# Reading an antibody interface on a PASTA domain-containing protein

The target is a PASTA domain-containing protein from Micrococcales, and the sequence used here may be just one domain of it.

Target sequence: MSLREKWADQERERQAANEERVRVREAERAKEAYKNSPVGLAETAYQNGDQFFQVEMEVSSLAGSHSSFGSSENRLVQAASTAVTLGQIEALGWHLEHAGYVFVETGSTSTNRVLATGQGVVTKGHVAGIYLFRRAGQKKI

The site spans helices and the strands and loops beside them. The binder is an antibody Fv of 223 residues.

Starting design: VH: EVQLQQSGPVLVKPGASVKISCKASGYNFTSYPMHWVRQSNGKSLEWIGRIEPDDGEASYKHNFKDKASLTVDKSSSTAYMELHSLTSEDSAVYYCARHPLDYWGQGTTLTVSS VL: QAVVTQESALTTSPGETVTLTCRSSTGAVADRYIVNWVQEKPDHLFTGLIAGTFTQAPGVPARFSGSLIGDKAALTITGAQTEDEAIYFCALPYGRSGVFGGGTKLTVL

Folding the sequences together gives this model.
Amino acid sequence: MSLREKWADQERERQAANEERVRVREAERAKEAYKNSPVGLAETAYQNGDQFFQVEMEVSSLAGSHSSFGSSENRLVQAASTAVTLGQIEALGWHLEHAGYVFVETGSTSTNRVLATGQGVVTKGHVAGIYLFRRAGQKKI
Amino acid sequence: EVQLQQSGPVLVKPGASVKISCKASGYNFTSYPMHWVRQSNGKSLEWIGRIEPDDGEASYKHNFKDKASLTVDKSSSTAYMELHSLTSEDSAVYYCARHPLDYWGQGTTLTVSS
Amino acid sequence: QAVVTQESALTTSPGETVTLTCRSSTGAVADRYIVNWVQEKPDHLFTGLIAGTFTQAPGVPARFSGSLIGDKAALTITGAQTEDEAIYFCALPYGRSGVFGGGTKLTVL
Repeated sequence: MSLREKWADQERERQAANEERVRVREAERAKEAYKNSPVGLAETAYQNGDQFFQVEMEVSSLAGSHSSFGSSENRLVQAASTAVTLGQIEALGWHLEHAGYVFVETGSTSTNRVLATGQGVVTKGHVAGIYLFRRAGQKKI
Repeated sequence: EVQLQQSGPVLVKPGASVKISCKASGYNFTSYPMHWVRQSNGKSLEWIGRIEPDDGEASYKHNFKDKASLTVDKSSSTAYMELHSLTSEDSAVYYCARHPLDYWGQGTTLTVSS
Repeated sequence: QAVVTQESALTTSPGETVTLTCRSSTGAVADRYIVNWVQEKPDHLFTGLIAGTFTQAPGVPARFSGSLIGDKAALTITGAQTEDEAIYFCALPYGRSGVFGGGTKLTVL
């Protein structure tokens, strides 16, 4: 085998090793993202032997707009469905005990009106679902 | 060490009933639901049902609702599956498995022969 | 009613990395299911390997890992050993119910 062939073989091996490192790091990032997700947090709580697990998830968000002539409009925009996530948490070994919903206001904006006095106000926020789970196999309250 | 010890092999006639036991040790029995699964010839697995050990609430796959009855005895940390109206199609190896399917019993062979 | 599909057989060699996959007929696994992996060794010896898509069951060797690849769940054995010759099932629990795949026979030569 020539020196040129040996160098080409070494470069292919280095490229393959680098590609493997990238795959491993991406897999580690995906695993970490899962652990921080509602489902991953539920899994950790279950493995720790916890009797209850609680999680907050966004259900819908409020969006609004201003007009220069004196109105503001606010409407709820449906967030991603939580039904699949709740089913996944139950499949881990939890039973949904309680669901509560709160509006979380994150801010408001205002704008001056051109032909009227006062301000138009746009409210920003979302509806949060707060979900309490009990470990499966335990009596309900 | 978690262990699930099942009762021994059973040979019965068609139409009979049988009760298979699964004694758990090495963990808190009421903290983990128990699954029941069967394996027929040809290596396929069928989920039969699941029991909540604290209150005895059981869930069954639709085709096993009239075939299987799941119970527990918390004082002995033992799960039971009773199988009814047996036919040759029920001949299989039956397993208990702790949720989330991490520990399994050794299996109970059921033979239904005329 | 989901049909869960696995490779029927795979062959590998000691020290190689092998990946088994698990597909649901009802859509992408990541969207609907938590996936468990179970090993069957000779004489009906069943052991849980992966107990929640990514998480090893207690006492499982580090070479076994669970992941998602596209629409499928995956079990990867990094550095296969001769004792890993077995049948591997995936299970898709949903609520208080579940469905098993047909199993993959892994041969290690």

At the outset, the heavy chain meets target Tyr46, Ala91 to Gly93, and the stretch around Gly137. The light chain reaches target Lys31, Tyr34, Glu43, Gln88, Leu92 and His95. Numbering runs sequentially along each chain, without an antibody numbering scheme.

All structures and shifts in binding here are predictions, not measurements. Each mutant is built on and compared with the template, the best design so far.

## Heavy-chain H99N and light-chain T55S

This mutant gives predicted parity in affinity. In the template, heavy-chain His99 rests against target Tyr46, Leu92 and Gly93 and hydrogen-bonds to the backbone of Ala91 and Leu92. Light-chain Thr55 hydrogen-bonds to target Glu43. Both replacements could still form hydrogen bonds, but the mutant's pose is too uncertain to confirm that.

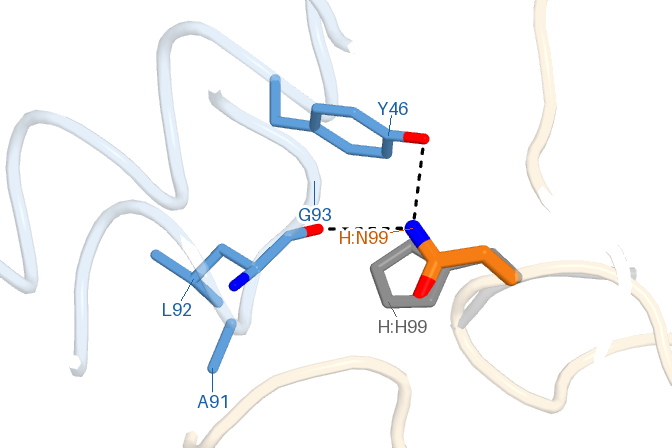
Heavy-chain H99N, with the old side chain gray, the new one orange, and target Tyr46, Ala91, Leu92 and Gly93 blue. Each close-up shows one of several predicted models, with close polar atoms joined by dashes; the description keeps to bonds found in a majority of the models.

## Heavy-chain H99S and light-chain G52M

Modeling suggests that with these changes the binder loses affinity. Serine may be too short for the histidine's contacts, while methionine adds bulk where glycine grazes target Tyr34 and Glu43. No reliable pose emerges, and either change could be responsible.

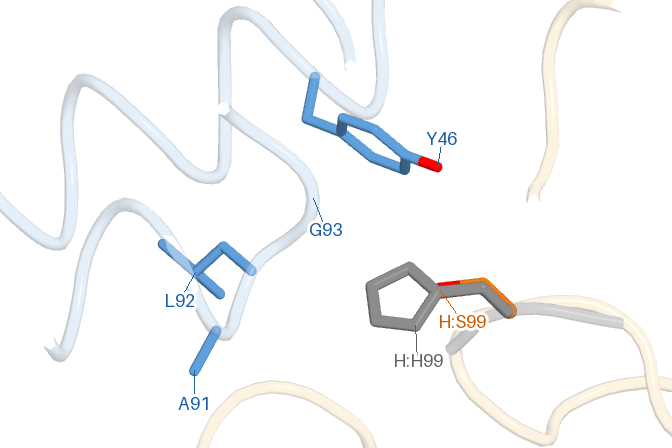
Heavy-chain H99S, laid onto the template's pose beside target Tyr46, Ala91, Leu92 and Gly93.

## Heavy-chain D55G and light-chain R32I

The binder with this pair is predicted to underperform the template. Heavy-chain Asp55 has no consistent target contact, and light-chain Arg32 only brushes target Val84 and Gln88. These contacts do not explain the loss, and the new pose is uncertain.

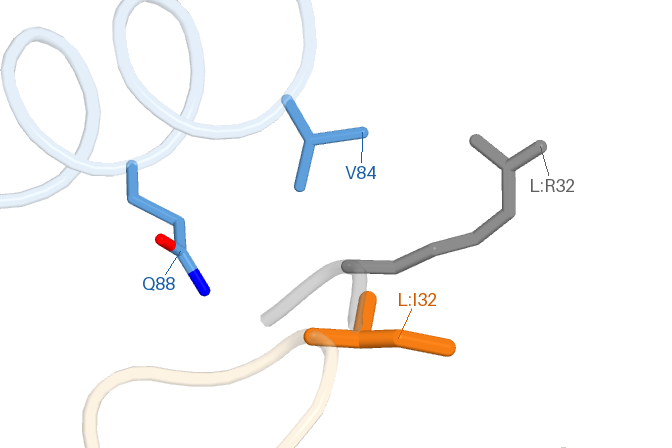
Light-chain R32I near target Val84 and Gln88.

## Light-chain T55E

Predicted binding after T55E is weaker. A threonine that hydrogen-bonds to target Glu43 becomes a longer, negatively charged residue. Repulsion between the two carboxylates is a reasonable inference, although the mutant cannot be placed with confidence.

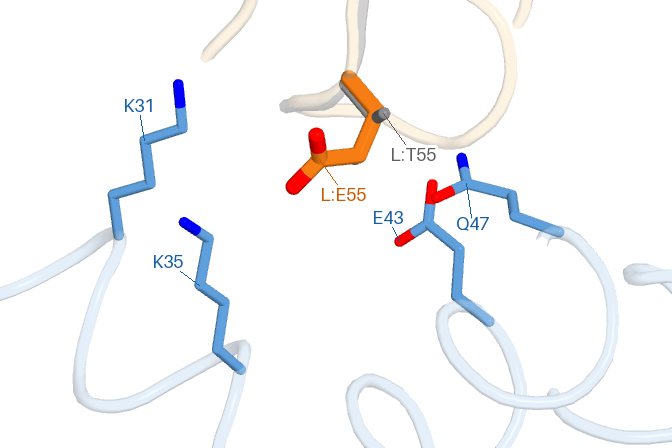
Light-chain T55E, laid onto the template's pose beside target Lys31, Lys35, Glu43 and Gln47.

## Heavy-chain H99N

H99N alone leaves predicted affinity about level. Asparagine keeps the hydrogen bond to the target Leu92 backbone and adds one to Tyr46, giving up histidine's packing and its Ala91 bond. Heavy-chain Ser31 gains a hydrogen bond to target Gln138 and heavy-chain Pro100 settles against Tyr46, while light-chain Arg96 loses its packing on target His95. The exchanges appear to balance, and the template stays unchanged.

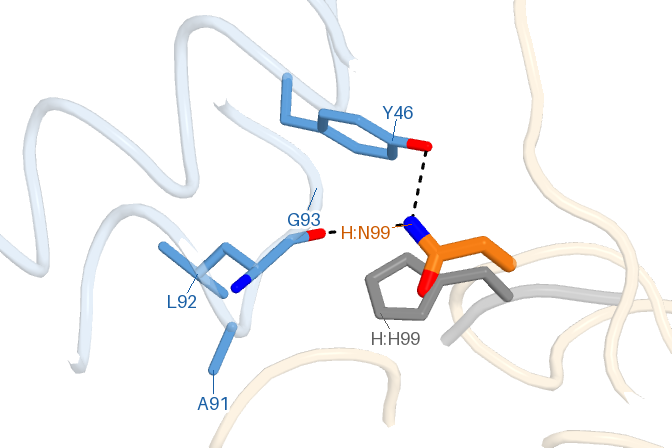
Heavy-chain H99N among target Tyr46, Ala91, Leu92 and Gly93.

## Heavy-chain T30N and light-chain D31N

In the model, these changes cost the binder affinity. Heavy-chain Thr30 bonds to target Gln138 through its own backbone, which asparagine could also do, and light-chain Asp31 merely skims target Val84 and Gln88. Without a dependable pose, the cause stays open.

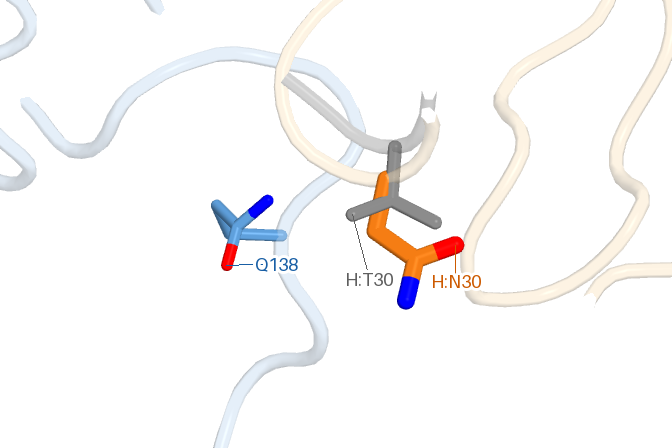
Heavy-chain T30N beside target Gln138.

## Light-chain R96E

The binder with R96E falls behind the template in predicted binding. Arginine lies against target His95, whereas glutamate is shorter and opposite in charge. It may lose that contact or suit the local charges poorly, but its placement is unresolved.

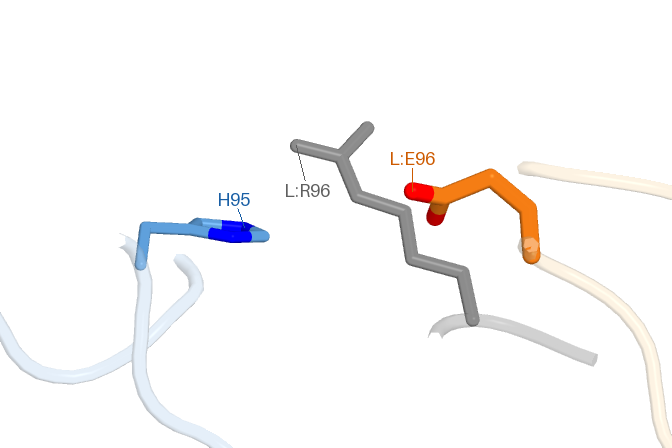
Light-chain R96E beside target His95.

## Heavy-chain P33Y and H99N

Predicted binding after P33Y and H99N is much stronger, and this mutant becomes the template. Heavy-chain Pro33 only grazes target Tyr46 and Ala136, but tyrosine packs against Gly93 and Ala136. Such small residues leave backbone exposed, a surface that an aromatic ring can cover well.

Heavy-chain Asn99 again bonds to target Tyr46 and Leu92. Light-chain Thr53 and Thr55 gain packing on target Tyr34 and Gln47, respectively. Because H99N alone is neutral, the gain points to the tyrosine, though it may need the asparagine alongside it.

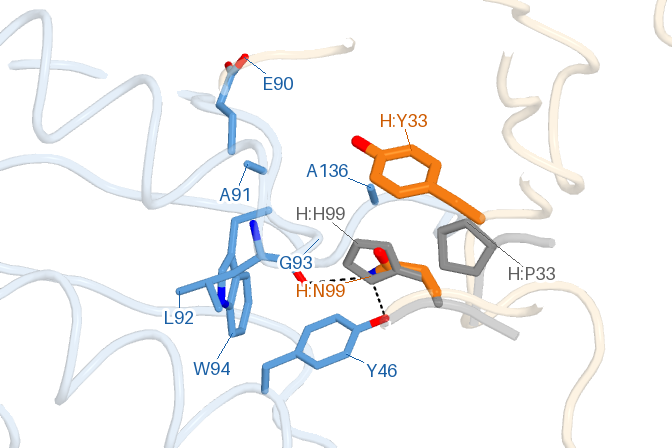
Heavy-chain P33Y and H99N with target Tyr46, Leu92, Gly93, Ala136 and their neighbors.

## Light-chain I34Y

I34Y brings a large predicted loss of affinity. Isoleucine fits against target Gln88 and Leu92, and a bigger ring with a polar tip may be hard to accommodate there. No trustworthy pose is available to check this.

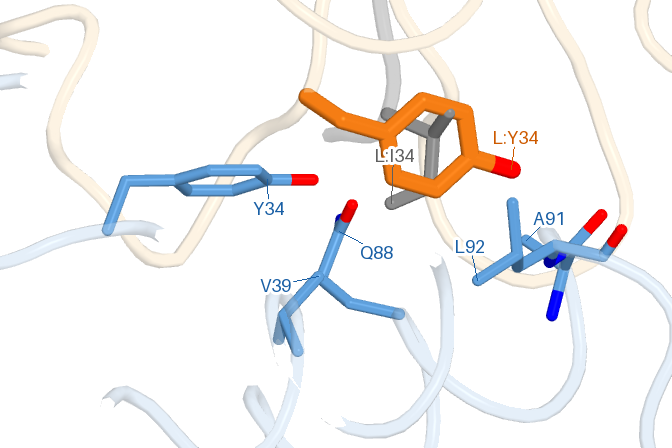
Light-chain I34Y among target Tyr34, Val39, Gln88, Ala91 and Leu92.

## Light-chain Y33R and G52F

Modeling suggests that this pair sharply reduces affinity. Light-chain Tyr33 bonds through its backbone to target Gln88, which arginine hardly reaches. Light-chain Phe52 packs against target Glu43, Tyr46, Gln47 and Leu92, where glycine only brushes Glu43. Yet light-chain Thr53 and Thr55 lose their packing, so the ring may win its contacts at its neighbors' expense. The two changes cannot be separated here.

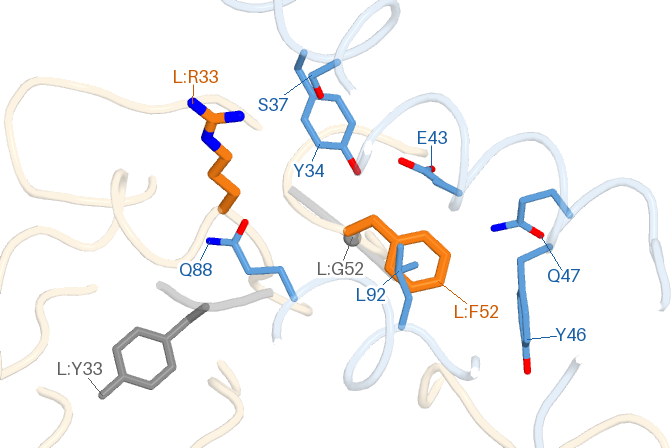
Light-chain Y33R and G52F with target residues including Glu43, Tyr46, Gln47, Gln88 and Leu92.

## Light-chain R32T and I34L

The binder with these changes is predicted to trail the template badly. Light-chain Arg32 makes only glancing contact, while Ile34 sits against target Gln88 and Leu92. Leucine has the same size as isoleucine but branches differently, so shape may matter. The pose is uncertain, however, and R32T could contribute.

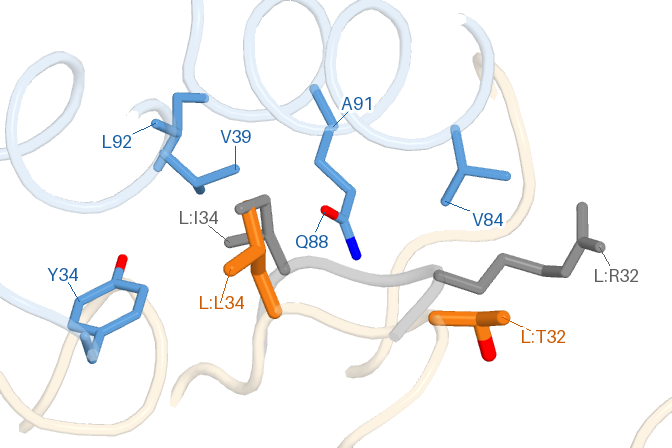
Light-chain R32T and I34L near target Tyr34, Val39, Val84, Gln88, Ala91 and Leu92.

## Light-chain R32I and A51V

Computed binding after this pair is weaker. Both positions touch the target lightly before and after, with Ile32 near target Gln88 and framework Val51 near target Gln47. Despite some new packing elsewhere, light-chain Ala30 and Tyr33 lose their backbone bonds to Gln88, and light-chain Thr53 loses its packing on target Tyr34. The cost may therefore come from shifted loops.

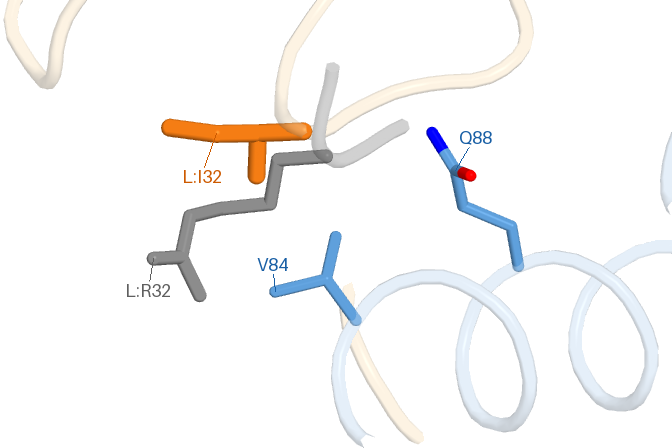
Light-chain R32I beside target Val84 and Gln88.

## Heavy-chain Y32W and light-chain R96L

This mutant shows a steep predicted drop in affinity. Tryptophan lies against target Tyr46 as tyrosine does, while leucine gives up arginine's faint contact with target Glu90 and His95. Light-chain Tyr94 also loses its packing on target Val84, Gly87 and Gln88, a plausible cost that cannot be assigned to either change alone.

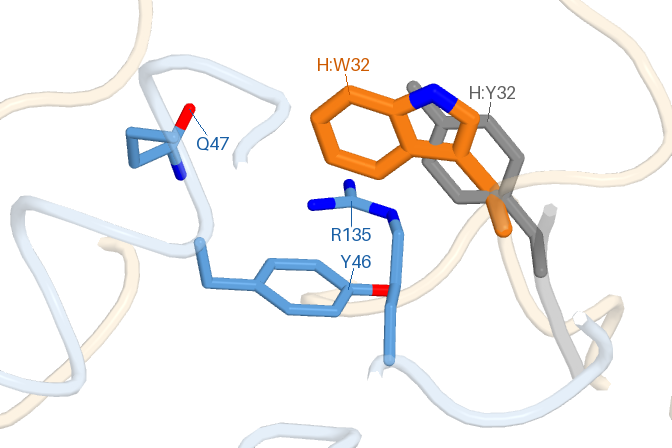
Heavy-chain Y32W near target Tyr46, Gln47 and Arg135.

## Light-chain P93A

Modeling suggests that with P93A the binder gains affinity, so the change joins the template. Proline and alanine both just graze target Ala91. The differences lie farther away: heavy-chain Glu52 gains a salt bridge with target Arg134 and heavy-chain Pro100 packs against target Tyr46, though heavy-chain Ser31 loses its bond to target Gln138. Removing proline's backbone constraint may let the Fv settle differently.

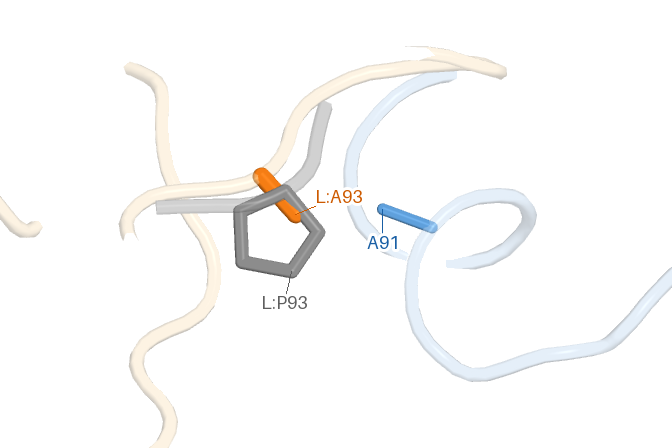
Light-chain P93A beside target Ala91.

## Heavy-chain E52S and light-chain T53L

The binder with this pair roughly matches the template in predicted affinity, and neither change is kept. Serine loses the salt bridge to target Arg134 and the hydrogen bond to the Gly137 backbone. Leucine preserves threonine's packing on target Tyr34 and its backbone bond to Glu43. Either the salt bridge adds little or leucine compensates.

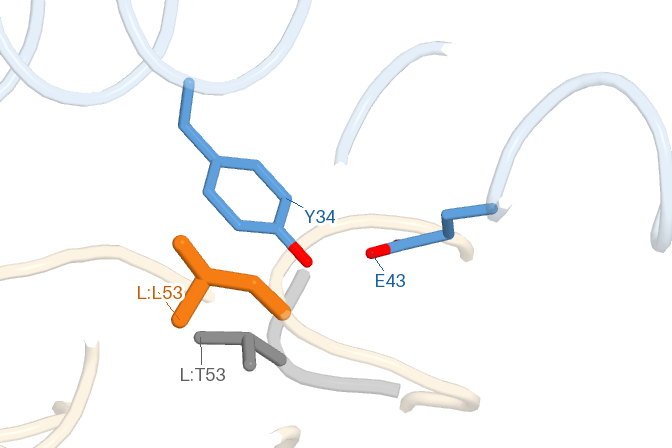
Light-chain T53L with target Tyr34 and Glu43.

## Light-chain R32G and G52N

Predicted binding after these changes is much weaker. Position 32 keeps its slight contacts. Light-chain Asn52 hydrogen-bonds to target Glu43 and packs against it and Leu92, both of which glycine only skims. Next door, light-chain Thr53 loses its hold on target Tyr34 and Glu43, again suggesting that a side chain at position 52 displaces the loop.

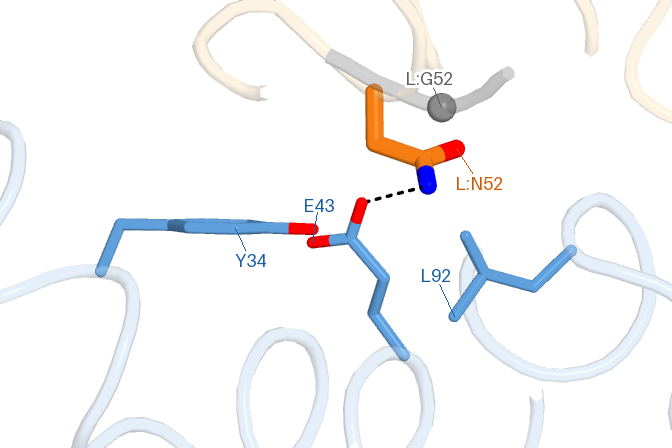
Light-chain G52N among target Tyr34, Glu43 and Leu92.

## Heavy-chain N99W and light-chain F54D

This mutant gives a large predicted loss of affinity. Tryptophan packs against target Ala91 and Leu92 and bonds to their backbone, but lacks asparagine's bond to Tyr46. Aspartate scarcely reaches target Lys31, losing phenylalanine's packing on Lys31 and Tyr34 and its backbone bond to Glu43. Trading a ring for an acid near Glu43 seems unfavorable, though tryptophan may share the blame.

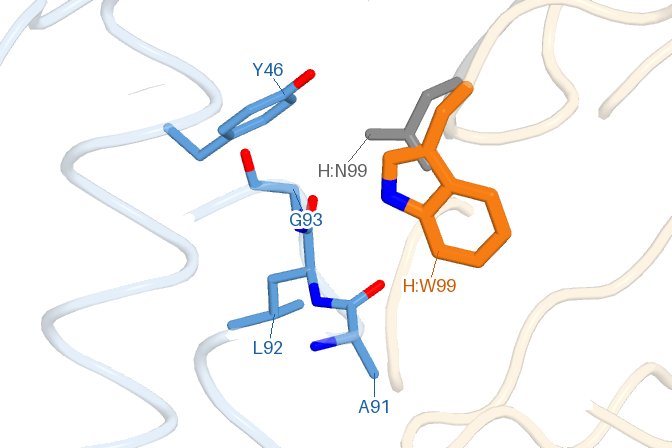
Heavy-chain N99W among target Tyr46, Ala91, Leu92 and Gly93.

## The final design and what the target wants

The best design carries heavy-chain P33Y and H99N with light-chain P93A. It is predicted to bind far better than the starting design, with moderate confidence in the modeled interface.

Final design: VH: EVQLQQSGPVLVKPGASVKISCKASGYNFTSYYMHWVRQSNGKSLEWIGRIEPDDGEASYKHNFKDKASLTVDKSSSTAYMELHSLTSEDSAVYYCARNPLDYWGQGTTLTVSS VL: QAVVTQESALTTSPGETVTLTCRSSTGAVADRYIVNWVQEKPDHLFTGLIAGTFTQAPGVPARFSGSLIGDKAALTITGAQTEDEAIYFCALAYGRSGVFGGGTKLTVL

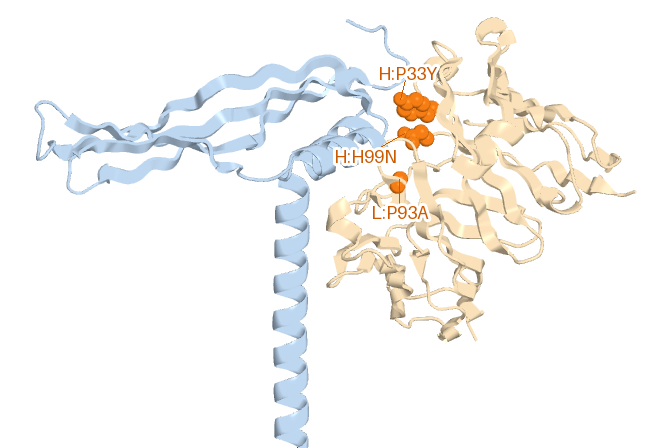
The final complex, with the target pale blue, the binder pale orange and the changed side chains as orange spheres.

On the heavy chain, the predictions favor tyrosine at position 33, covering target Gly93 and Ala136. They pair it with a hydrogen-bonding residue at 99, here asparagine reaching target Tyr46 and the Leu92 backbone. The salt bridge from heavy-chain Glu52 appears less essential.

On the light chain, they favor isoleucine at 34 against target Gln88, Ala91 and Leu92, and alanine over proline at 93. They also favor preserving light-chain Tyr94's packing on target Val84, Gly87 and Gln88, along with the backbone bonds from light-chain Ala30 and Tyr33 to Gln88. Light-chain positions 53 to 55 hold target Glu43 through their backbone, with an aromatic ring at 54 and a small hydroxyl side chain at 55.

The predictions disfavor glutamate at light-chain 55 or 96 and tyrosine at light-chain 34. Replacing light-chain Gly52 or Arg32 also looks risky, although that evidence comes only from paired changes. Extra contacts at one position seem to be a poor bargain when neighboring residues lose theirs.